# Side-chain requirements of a minibinder against a Sutterella acetyltransferase

The site on the ribosomal-protein-alanine acetyltransferase from Sutterella posed a problem of mixed chemistry. Its strands presented nonpolar and aromatic side chains among acidic and basic ones, so a binder had to cover greasy surface without leaving nearby charges buried and unpaired. All structures and changes in binding described here came from computation, not from experiment.

Target sequence: MRAGSPTIRPMTADDLDEVARLEHEVEVTPWSCSGFEDALTHHRRAVVLEDEGRIAAWAVLMPVVDETELLILGTAKAAQRKGFATALMRHEVDCARADGMVRMHLEVRASNAPAIGLYEKLGFERVGLRKGYYLVDGQREDAVLMCLEITKNGGEDAR

Starting sequence of the 65-residue binder: MTKKEVIEALEELVEKFPEGSRAWIRATFALEKVEMGYPPNLDPDNPEDYRHYAEEVEELAEELQ

Backbone model:
């Protein structure tokens, strides 16, 4: 990382109001502040990416044994289109690998083509569809299920 | 199945599968997500809102034979 690069760190209680505010500005069905607070007090992994001293992206993951699920990935409205979501996800996949995780799962609105594209670029594959899974303003929307197989050697072929 | 019924069924499945097995992990993911209210905006008393959870419960129950 070069000087002035963004930094990734654990989310803390002091971050909750700001993360919830930023989440509300960009998400169709935003988590509440209490949802993020619950992540900090359970077996969940919550992280933020800071750029120039400001929270630019956040993620919450839920590990279970040797598999994990990405529950939330968001980028602050003012920080979008700067590669921060990609950087955070690369970091989190590397951390999951170091922690012994063999798969990362996620669910994403079928209409969210930019996020699906980001996940496919990272190696996630579509593994299913849940019709009518999300309820948004009284209307149902499908979820695309995606999964990344995590290799221990950073993507090198198994021998 | 309502939200309460899904939770009760998943709690039973988690108890029956060997801890750490693939089925145990699937049941645990589903239980944690339904308990946290994911996805949001579901009516806990409307079984149509929990159809996908009911399908997951059914699939897992079949693995017990």
């Amino acid at each position: 990382m070069r000087a002035g690069s963004p930094t990734i760190r654990p989310m803390t209680a002091d971050d909750l109001d700001e993360v919830a505010r930023l989440e509300h500005e960009v998400e169709v069905t935003p988590w509440s502040c209490s949802g993020f607070e619950d992540a900090l007090t359970h077996h969940r992994r919550a992280v933020v990416l800071e750029d120039e001293g400001r929270i630019a992206a956040w993620a919450v993951l839920m590990p279970v044994v040797d598999e994990t699920e990405l529950l939330i990935l968001g980028t602050a409205k003012a920080a979008q289109r700067k590669g921060f979501a990609t950087a955070l996800m690369r970091h989190e996949v590397d951390c999951a690998r170091a922690d012994g995780m063999v798969r990362m799962h996620l669910e994403v609105r079928a209409s969210n083509a930019p996020a699906i594209g980001l996940y496919e670029k990272l190696g996630f594959e579509r593994v299913g569809l849940r019709k009518g899974y999300y309820l948004v303003d009284g209307q149902r929307e499908d979820a695309v299920l995606m999964c990344l197989e995590i290799t221990k050697n950073g993507g090198e072929d198994a021998r | 199945m309502t939200k309460k019924e899904v939770i009760e069924a998943l709690e039973e499945l988690v108890e029956k599968f060997p801890e750490g097995s693939r089925a145990w992990i699937r049941a645990t993911f589903a239980l944690e997500k339904v308990e946290m209210g994911y996805p949001p905006n579901l009516d806990p008393d409307n079984p149509e809102d929990y159809r996908h959870y009911a399908e997951e419960v059914e699939e897992l129950a079949e693995e017990l034979q």

In the starting model, the binder's second helix lay across the target's Met62, Val64 and Glu69. The following loop met the target's Tyr133 to Leu135, and the third helix faced its Arg130 and Arg140. Each mutant was made from, and compared with, the best design so far, termed the template. Substitutions always refer to the binder.

## The second helix and the margins of the site

The first mutant combined Glu32Gln with Pro40His and was predicted to be harmless, though no improvement, so the template was kept. In the second helix, glutamine replaced a salt bridge to the target's Arg44 with a hydrogen bond and still touched its Met62. In the loop, histidine rested against the target's Thr29 as proline had.

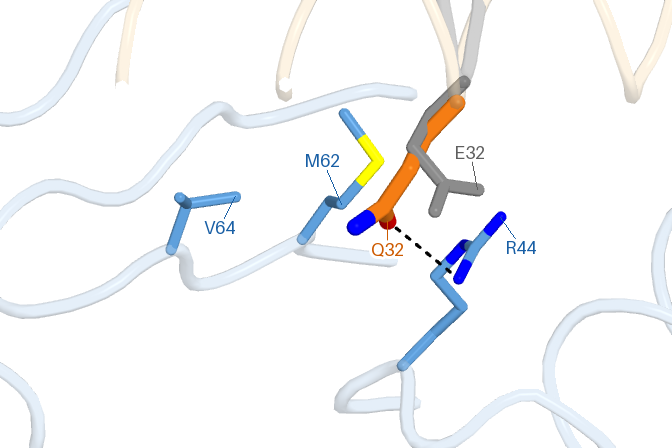
Glu32Gln beside target Arg44, Met62 and Val64, with the old side chain in gray, the new one in orange and target residues in blue. In every panel, a dashed line is a polar contact in that particular model; a bond that most other predictions lack is treated as absent in the text.

His52Asn, in the third helix, was favored by the calculation and became the template. Asparagine kept the hydrogen bond to the backbone of target Lys131 and the packing against target Arg130 and Tyr133, giving up only the packing against Lys131. The smaller amide may have supplied that bond with less crowding.

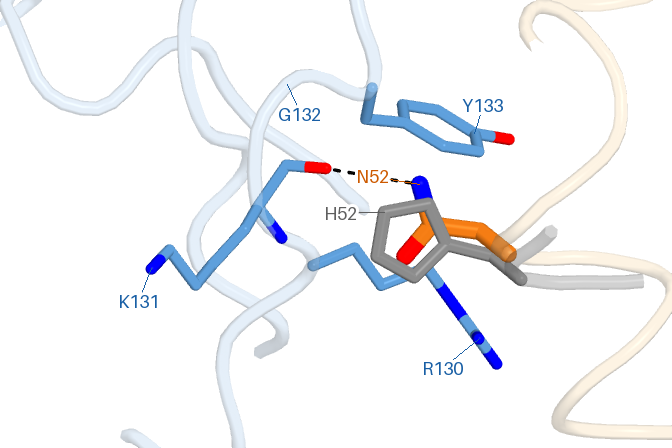
His52Asn with target residues Arg130 to Tyr133.

For Phe29Thr together with Tyr53Phe, the predicted effect was negative. The binder's Phe29, in the second helix, had covered the target's Met62, Val64, Glu67, Thr68, Glu69 and His105, whereas threonine reached only Glu69. Position 53, in the third helix, merely grazed target Tyr133 with either ring. Lost packing at 29 was the likelier cause, although the pair was not separated.

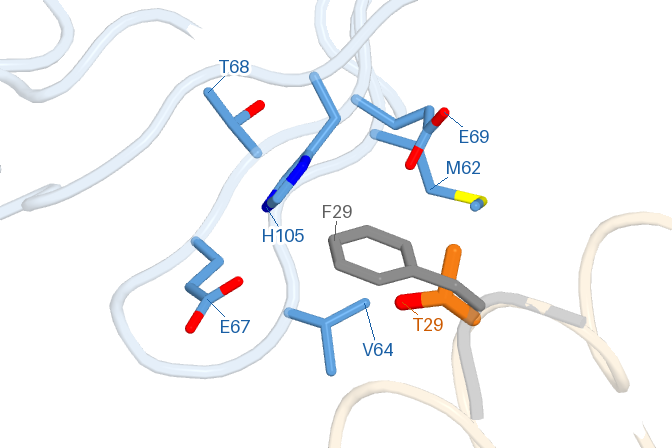
Phe29Thr with target Met62, Val64, Glu69 and His105.

The calculation also disfavored Phe29Arg combined with Glu56Phe. Arginine formed a salt bridge with target Glu69 but no longer lay against Glu67 and Thr68, while phenylalanine in the third helix abolished the salt bridge to target Arg130. Either change could have been responsible.

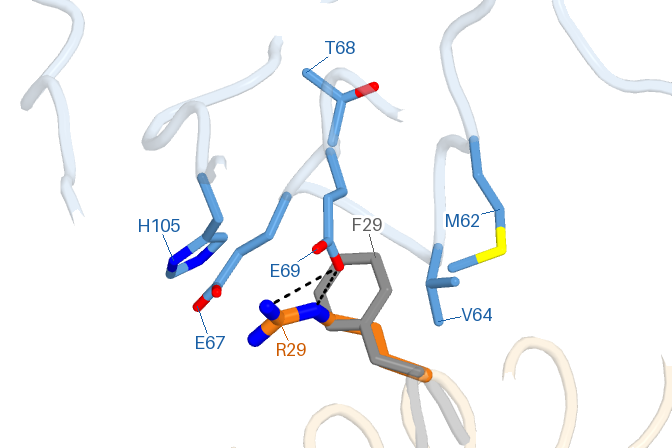
Phe29Arg among target Met62, Val64, Glu69 and His105.

Thr28Ile with Glu56Asp was predicted to be helpful, and both entered the template. Isoleucine in the second helix kept threonine's contact with target Val64, offering that nonpolar side chain a better chemical match. The shorter aspartate preserved the salt bridge to target Arg130, and the binder's Tyr53 now packed against and hydrogen-bonded to target Tyr133. The gain could not be assigned to either substitution alone.

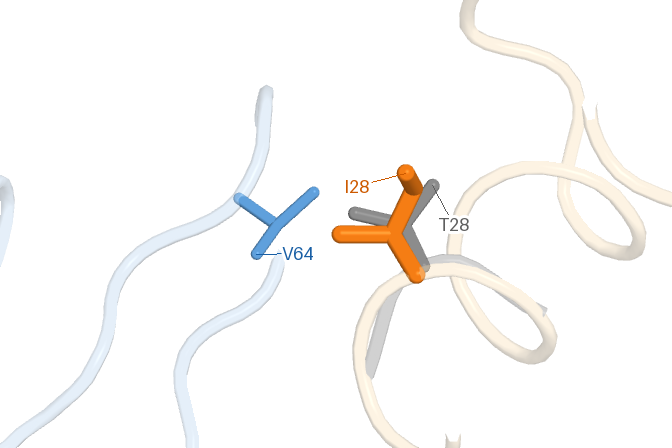
Thr28Ile next to target Val64.

Introducing Lys33Trp and Asn52Trp together had a negative predicted effect. In the second helix, lysine had formed salt bridges with the target's Glu69 and Glu107; tryptophan kept the packing against Glu69 and Leu71 but offered only a hydrogen bond to Glu69 in place of the ion pairs. Tryptophan at 52 retained the bond to the target's Lys131 backbone and also reached Gly132. Uncompensated acidic groups, excess bulk or both may have been the cost.

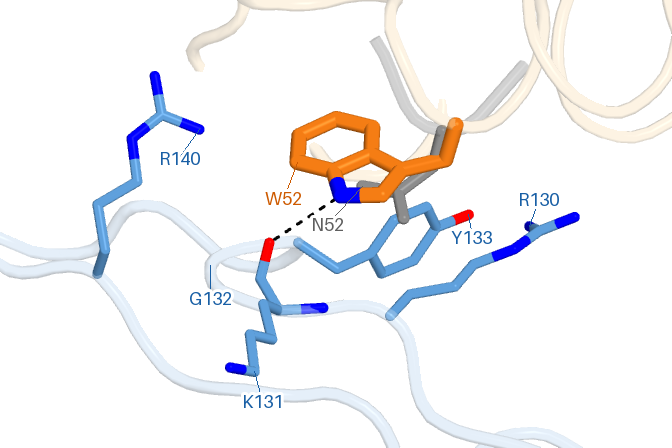
Asn52Trp with target Arg130 to Tyr133 and Arg140.

The charge reversal Glu32Arg was predicted to be harmless and left the template in place. It exchanged the salt bridge to target Arg44 for a neighboring like charge while keeping contact with target Met62. As with glutamine earlier, the result suggested that this ion pair contributed little.

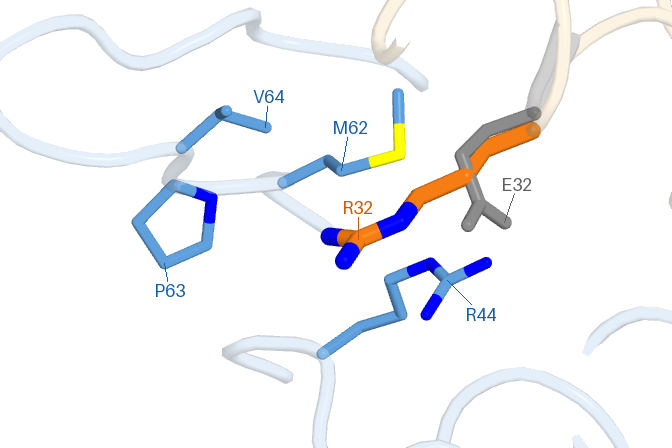
Glu32Arg near target Arg44 and Met62.

## The Met62–Val64 face and its surroundings

Phe29Tyr was predicted to be harmful. Tyrosine made hydrogen bonds to the target backbone at Met62 and from Glu67 to Glu69, but lost the packing against Glu67 and His105. The binder's Tyr53 also lost its hydrogen bond to target Tyr133. The added hydroxyl may have displaced a closely fitted ring, at a cost that the new bonds did not repay.

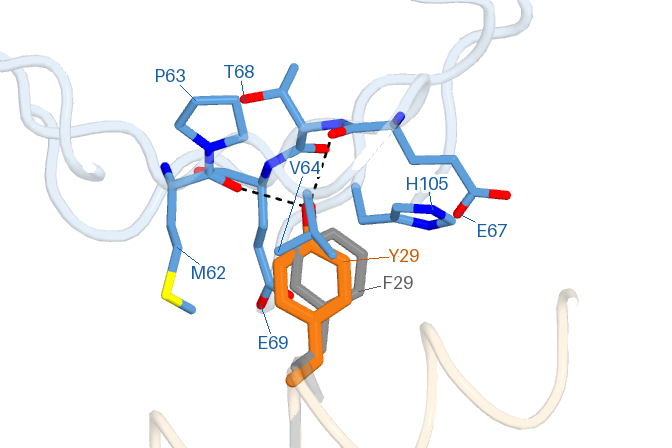
Phe29Tyr with target Met62, Glu67 to Glu69 and His105.

Phe29Met with Arg51Lys had a neutral predicted effect and was not retained. Methionine reproduced the ring's contacts except that with target Glu69, suggesting that a flexible nonpolar chain could fill the same space. In the third helix, Arg51 had only brushed the target's Lys131 and Gly132 in this template, and lysine made no lasting contact.

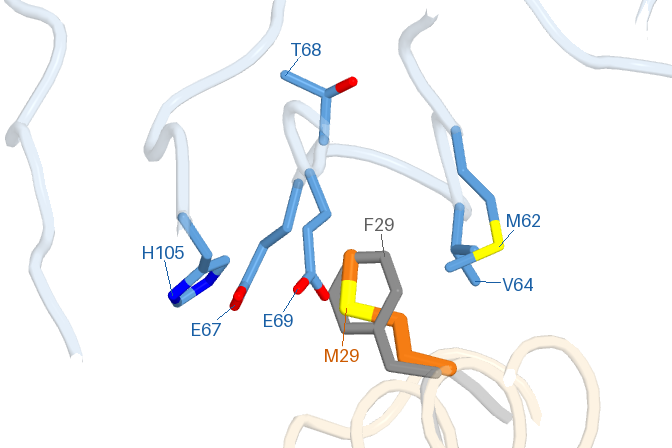
Phe29Met with target Met62, Val64, Thr68 and His105.

The combination of Ile25Tyr and Pro40Gly was strongly disfavored by the calculation. Isoleucine in the second helix had sat against the target's Val64, Val65 and Glu67; tyrosine lost Val65 and hydrogen-bonded to Asp66. Glycine gave up the contact with target Thr29, and the binder's Asn52 lost its bond to the Lys131 backbone. A poorly fitting ring and a more flexible loop were both plausible causes.

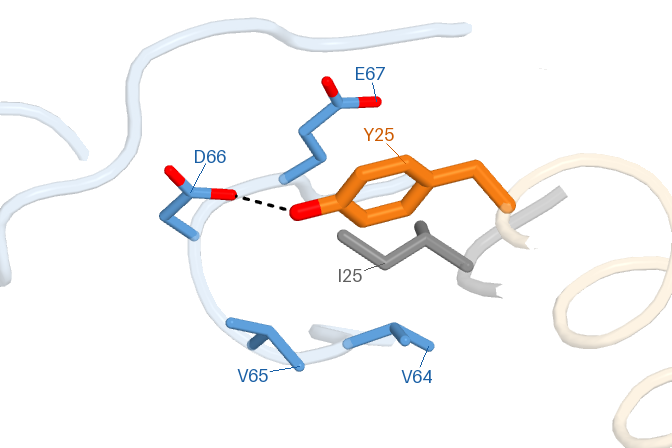
Ile25Tyr beside target residues Val64 to Glu67.

## The connecting loop and the periphery

Glu48Lys, in the third helix, made no appreciable difference to predicted binding and was set aside. Both side chains only skimmed the target's Arg140, probably too loosely for charge to matter.

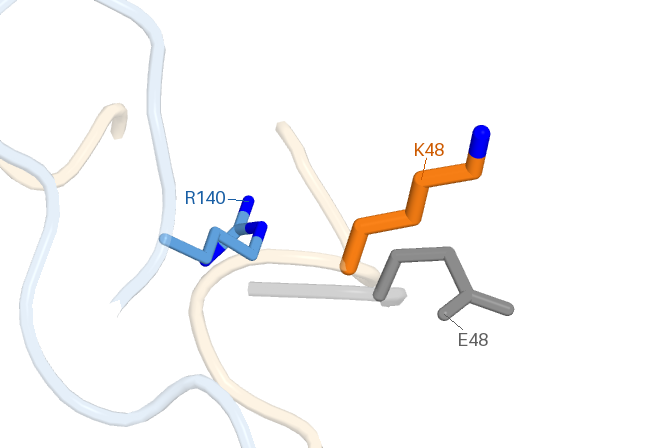
Glu48Lys near target Arg140.

Met36Glu, in the second helix, was predicted to be harmless but was not adopted. It traded packing against target Leu71 for a salt bridge to target Arg44, while the binder's Tyr53 lost its hold on target Tyr133. Gains and losses may have roughly cancelled.

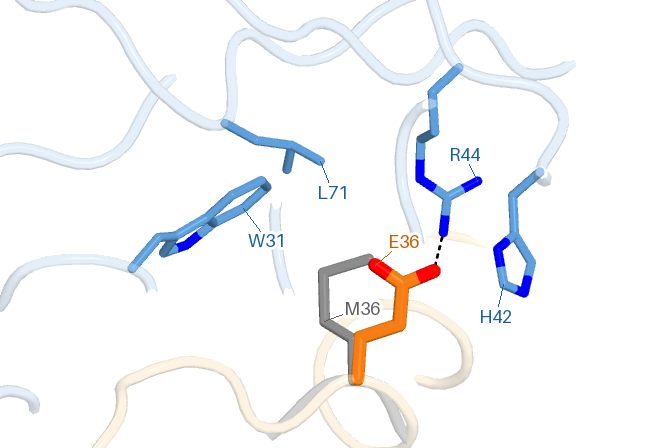
Met36Glu with target Trp31, Arg44 and Leu71.

For Leu42Tyr, in the loop, the predicted effect was positive, and this mutant became the template. Leucine had scarcely reached the target's Tyr133, whereas tyrosine hydrogen-bonded to that residue's backbone and lay against target Leu135. A longer side chain with both a ring and a hydroxyl apparently suited a spot where exposed backbone adjoined nonpolar surface. The gain came despite the loss of a hydrogen bond from binder Tyr38 to the target's Leu71 backbone.

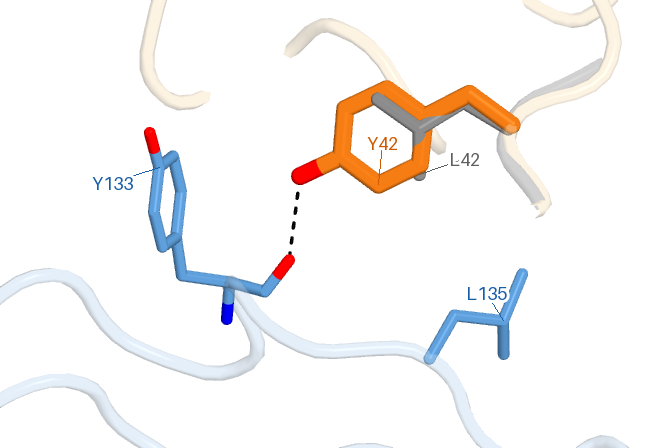
Leu42Tyr alongside target Tyr133 and Leu135.

The calculation was indifferent to Glu15Lys, which was not carried forward. This position lay in the first helix, and neither residue made persistent contact with the target.

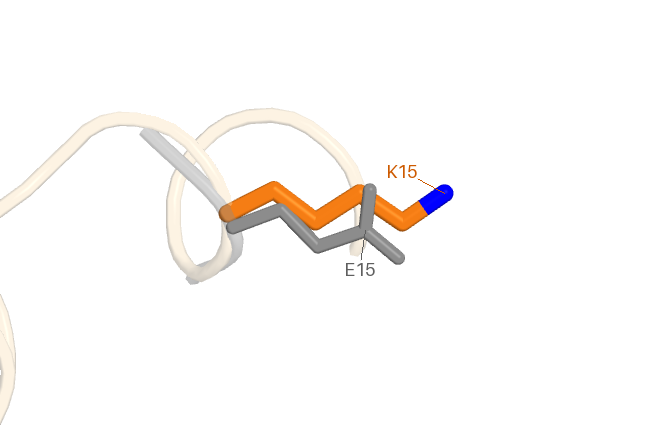
Glu15Lys, with no target residue close enough to be drawn.

## The rim at Glu67, Arg103 and Arg140, and the adjoining face

Arg22Lys, in the second helix, was predicted to be harmless, and the template stood. Arginine had lain against the target's Glu67 and Arg103, forming a salt bridge with the former. Lysine lost these interactions and kept only the like charge near Arg103, which implied that they had offered little net benefit.

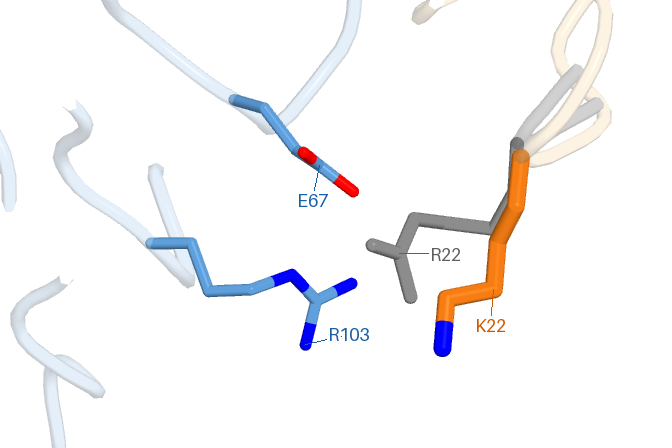
Arg22Lys with target Glu67 and Arg103.

Glu48Tyr had a neutral predicted effect and was not kept. The ring lay against target Arg140, which glutamate had hardly reached, but the binder's Arg51 now also sat near that positive charge, possibly offsetting any benefit.

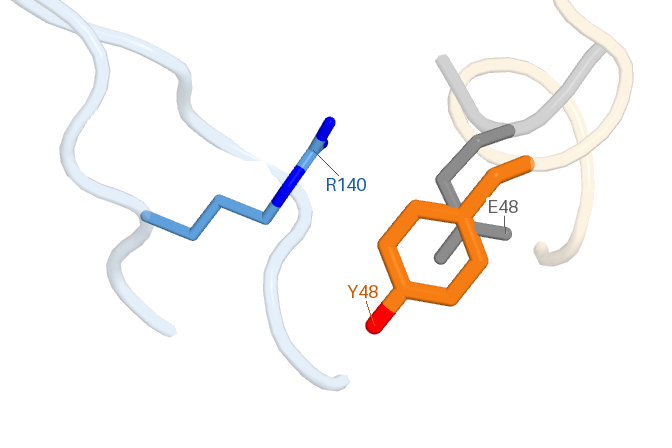
Glu48Tyr next to target Arg140.

Arg22Gln was neither favored nor disfavored, so arginine remained. Glutamine made only glancing contact with the target's Glu67 and Arg103, removing attraction and repulsion together. Like lysine, it suggested that the salt bridge was dispensable.

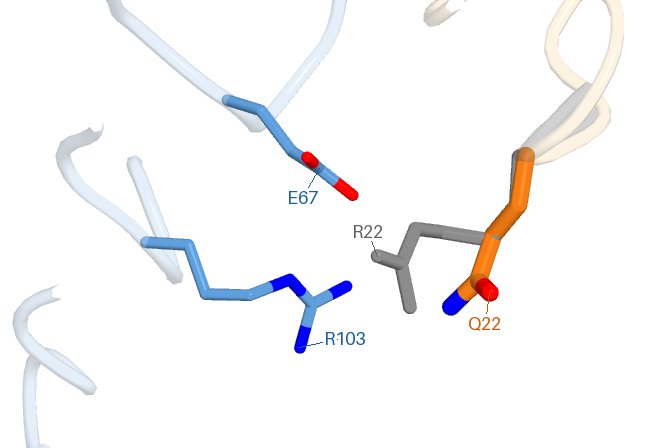
Arg22Gln near target Glu67 and Arg103.

On its own, Phe29Met was predicted to be harmless, without displacing the template. Methionine again touched the target's Met62, Val64, Glu67, Thr68 and His105 but not Glu69. This supported the inference that nonpolar bulk mattered more here than aromaticity.

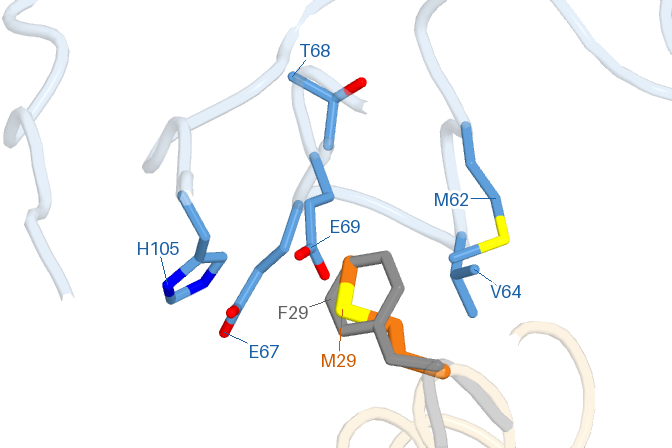
Phe29Met among target Met62, Val64, Glu67, Thr68 and His105.

Glu48Asp left predicted binding essentially unchanged and was not adopted. The shorter acid, like glutamate, stayed at the fringe of target Arg140.

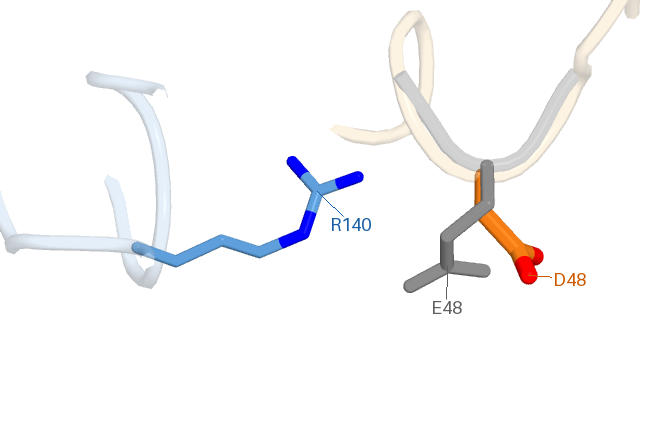
Glu48Asp beside target Arg140.

## What the target required of a binder

The best design carried Thr28Ile, Leu42Tyr, His52Asn and Glu56Asp. The calculation strongly favored it over the starting design, and its interface was predicted with confidence.

Final sequence: MTKKEVIEALEELVEKFPEGSRAWIRAIFALEKVEMGYPPNYDPDNPEDYRNYAEDVEELAEELQ

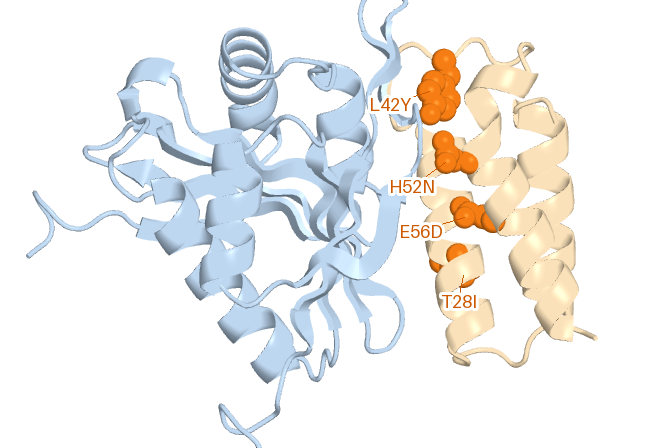
The final complex, with the target in pale blue, the binder in pale orange and side chains that differ from the start as orange spheres.

Against the target's Met62–Val64 face, the predictions favored a sizeable nonpolar side chain at binder position 29, either phenylalanine or methionine, flanked by isoleucines at 25 and 28. Lys33 complemented the target's Glu69 and Glu107. Along the target's Arg130–Leu135 stretch, they favored side chains that hydrogen-bonded to exposed backbone, namely a compact asparagine at 52 and a tyrosine at 42, with aspartate at 56 paired to Arg130. Support for the choices at 25, 28, 33 and 56 came only from paired substitutions.

The predictions argued against tyrosine at binder position 29 and, less conclusively, against threonine or arginine there. They also disfavored tryptophans at 33 and 52 together and, most strongly, tyrosine at 25 combined with glycine at 40. Charge at 15, 22, 32 and 48 mattered little, so the calculation appeared to reward close fit and well-placed bonds to the target backbone more than salt bridges at the rim.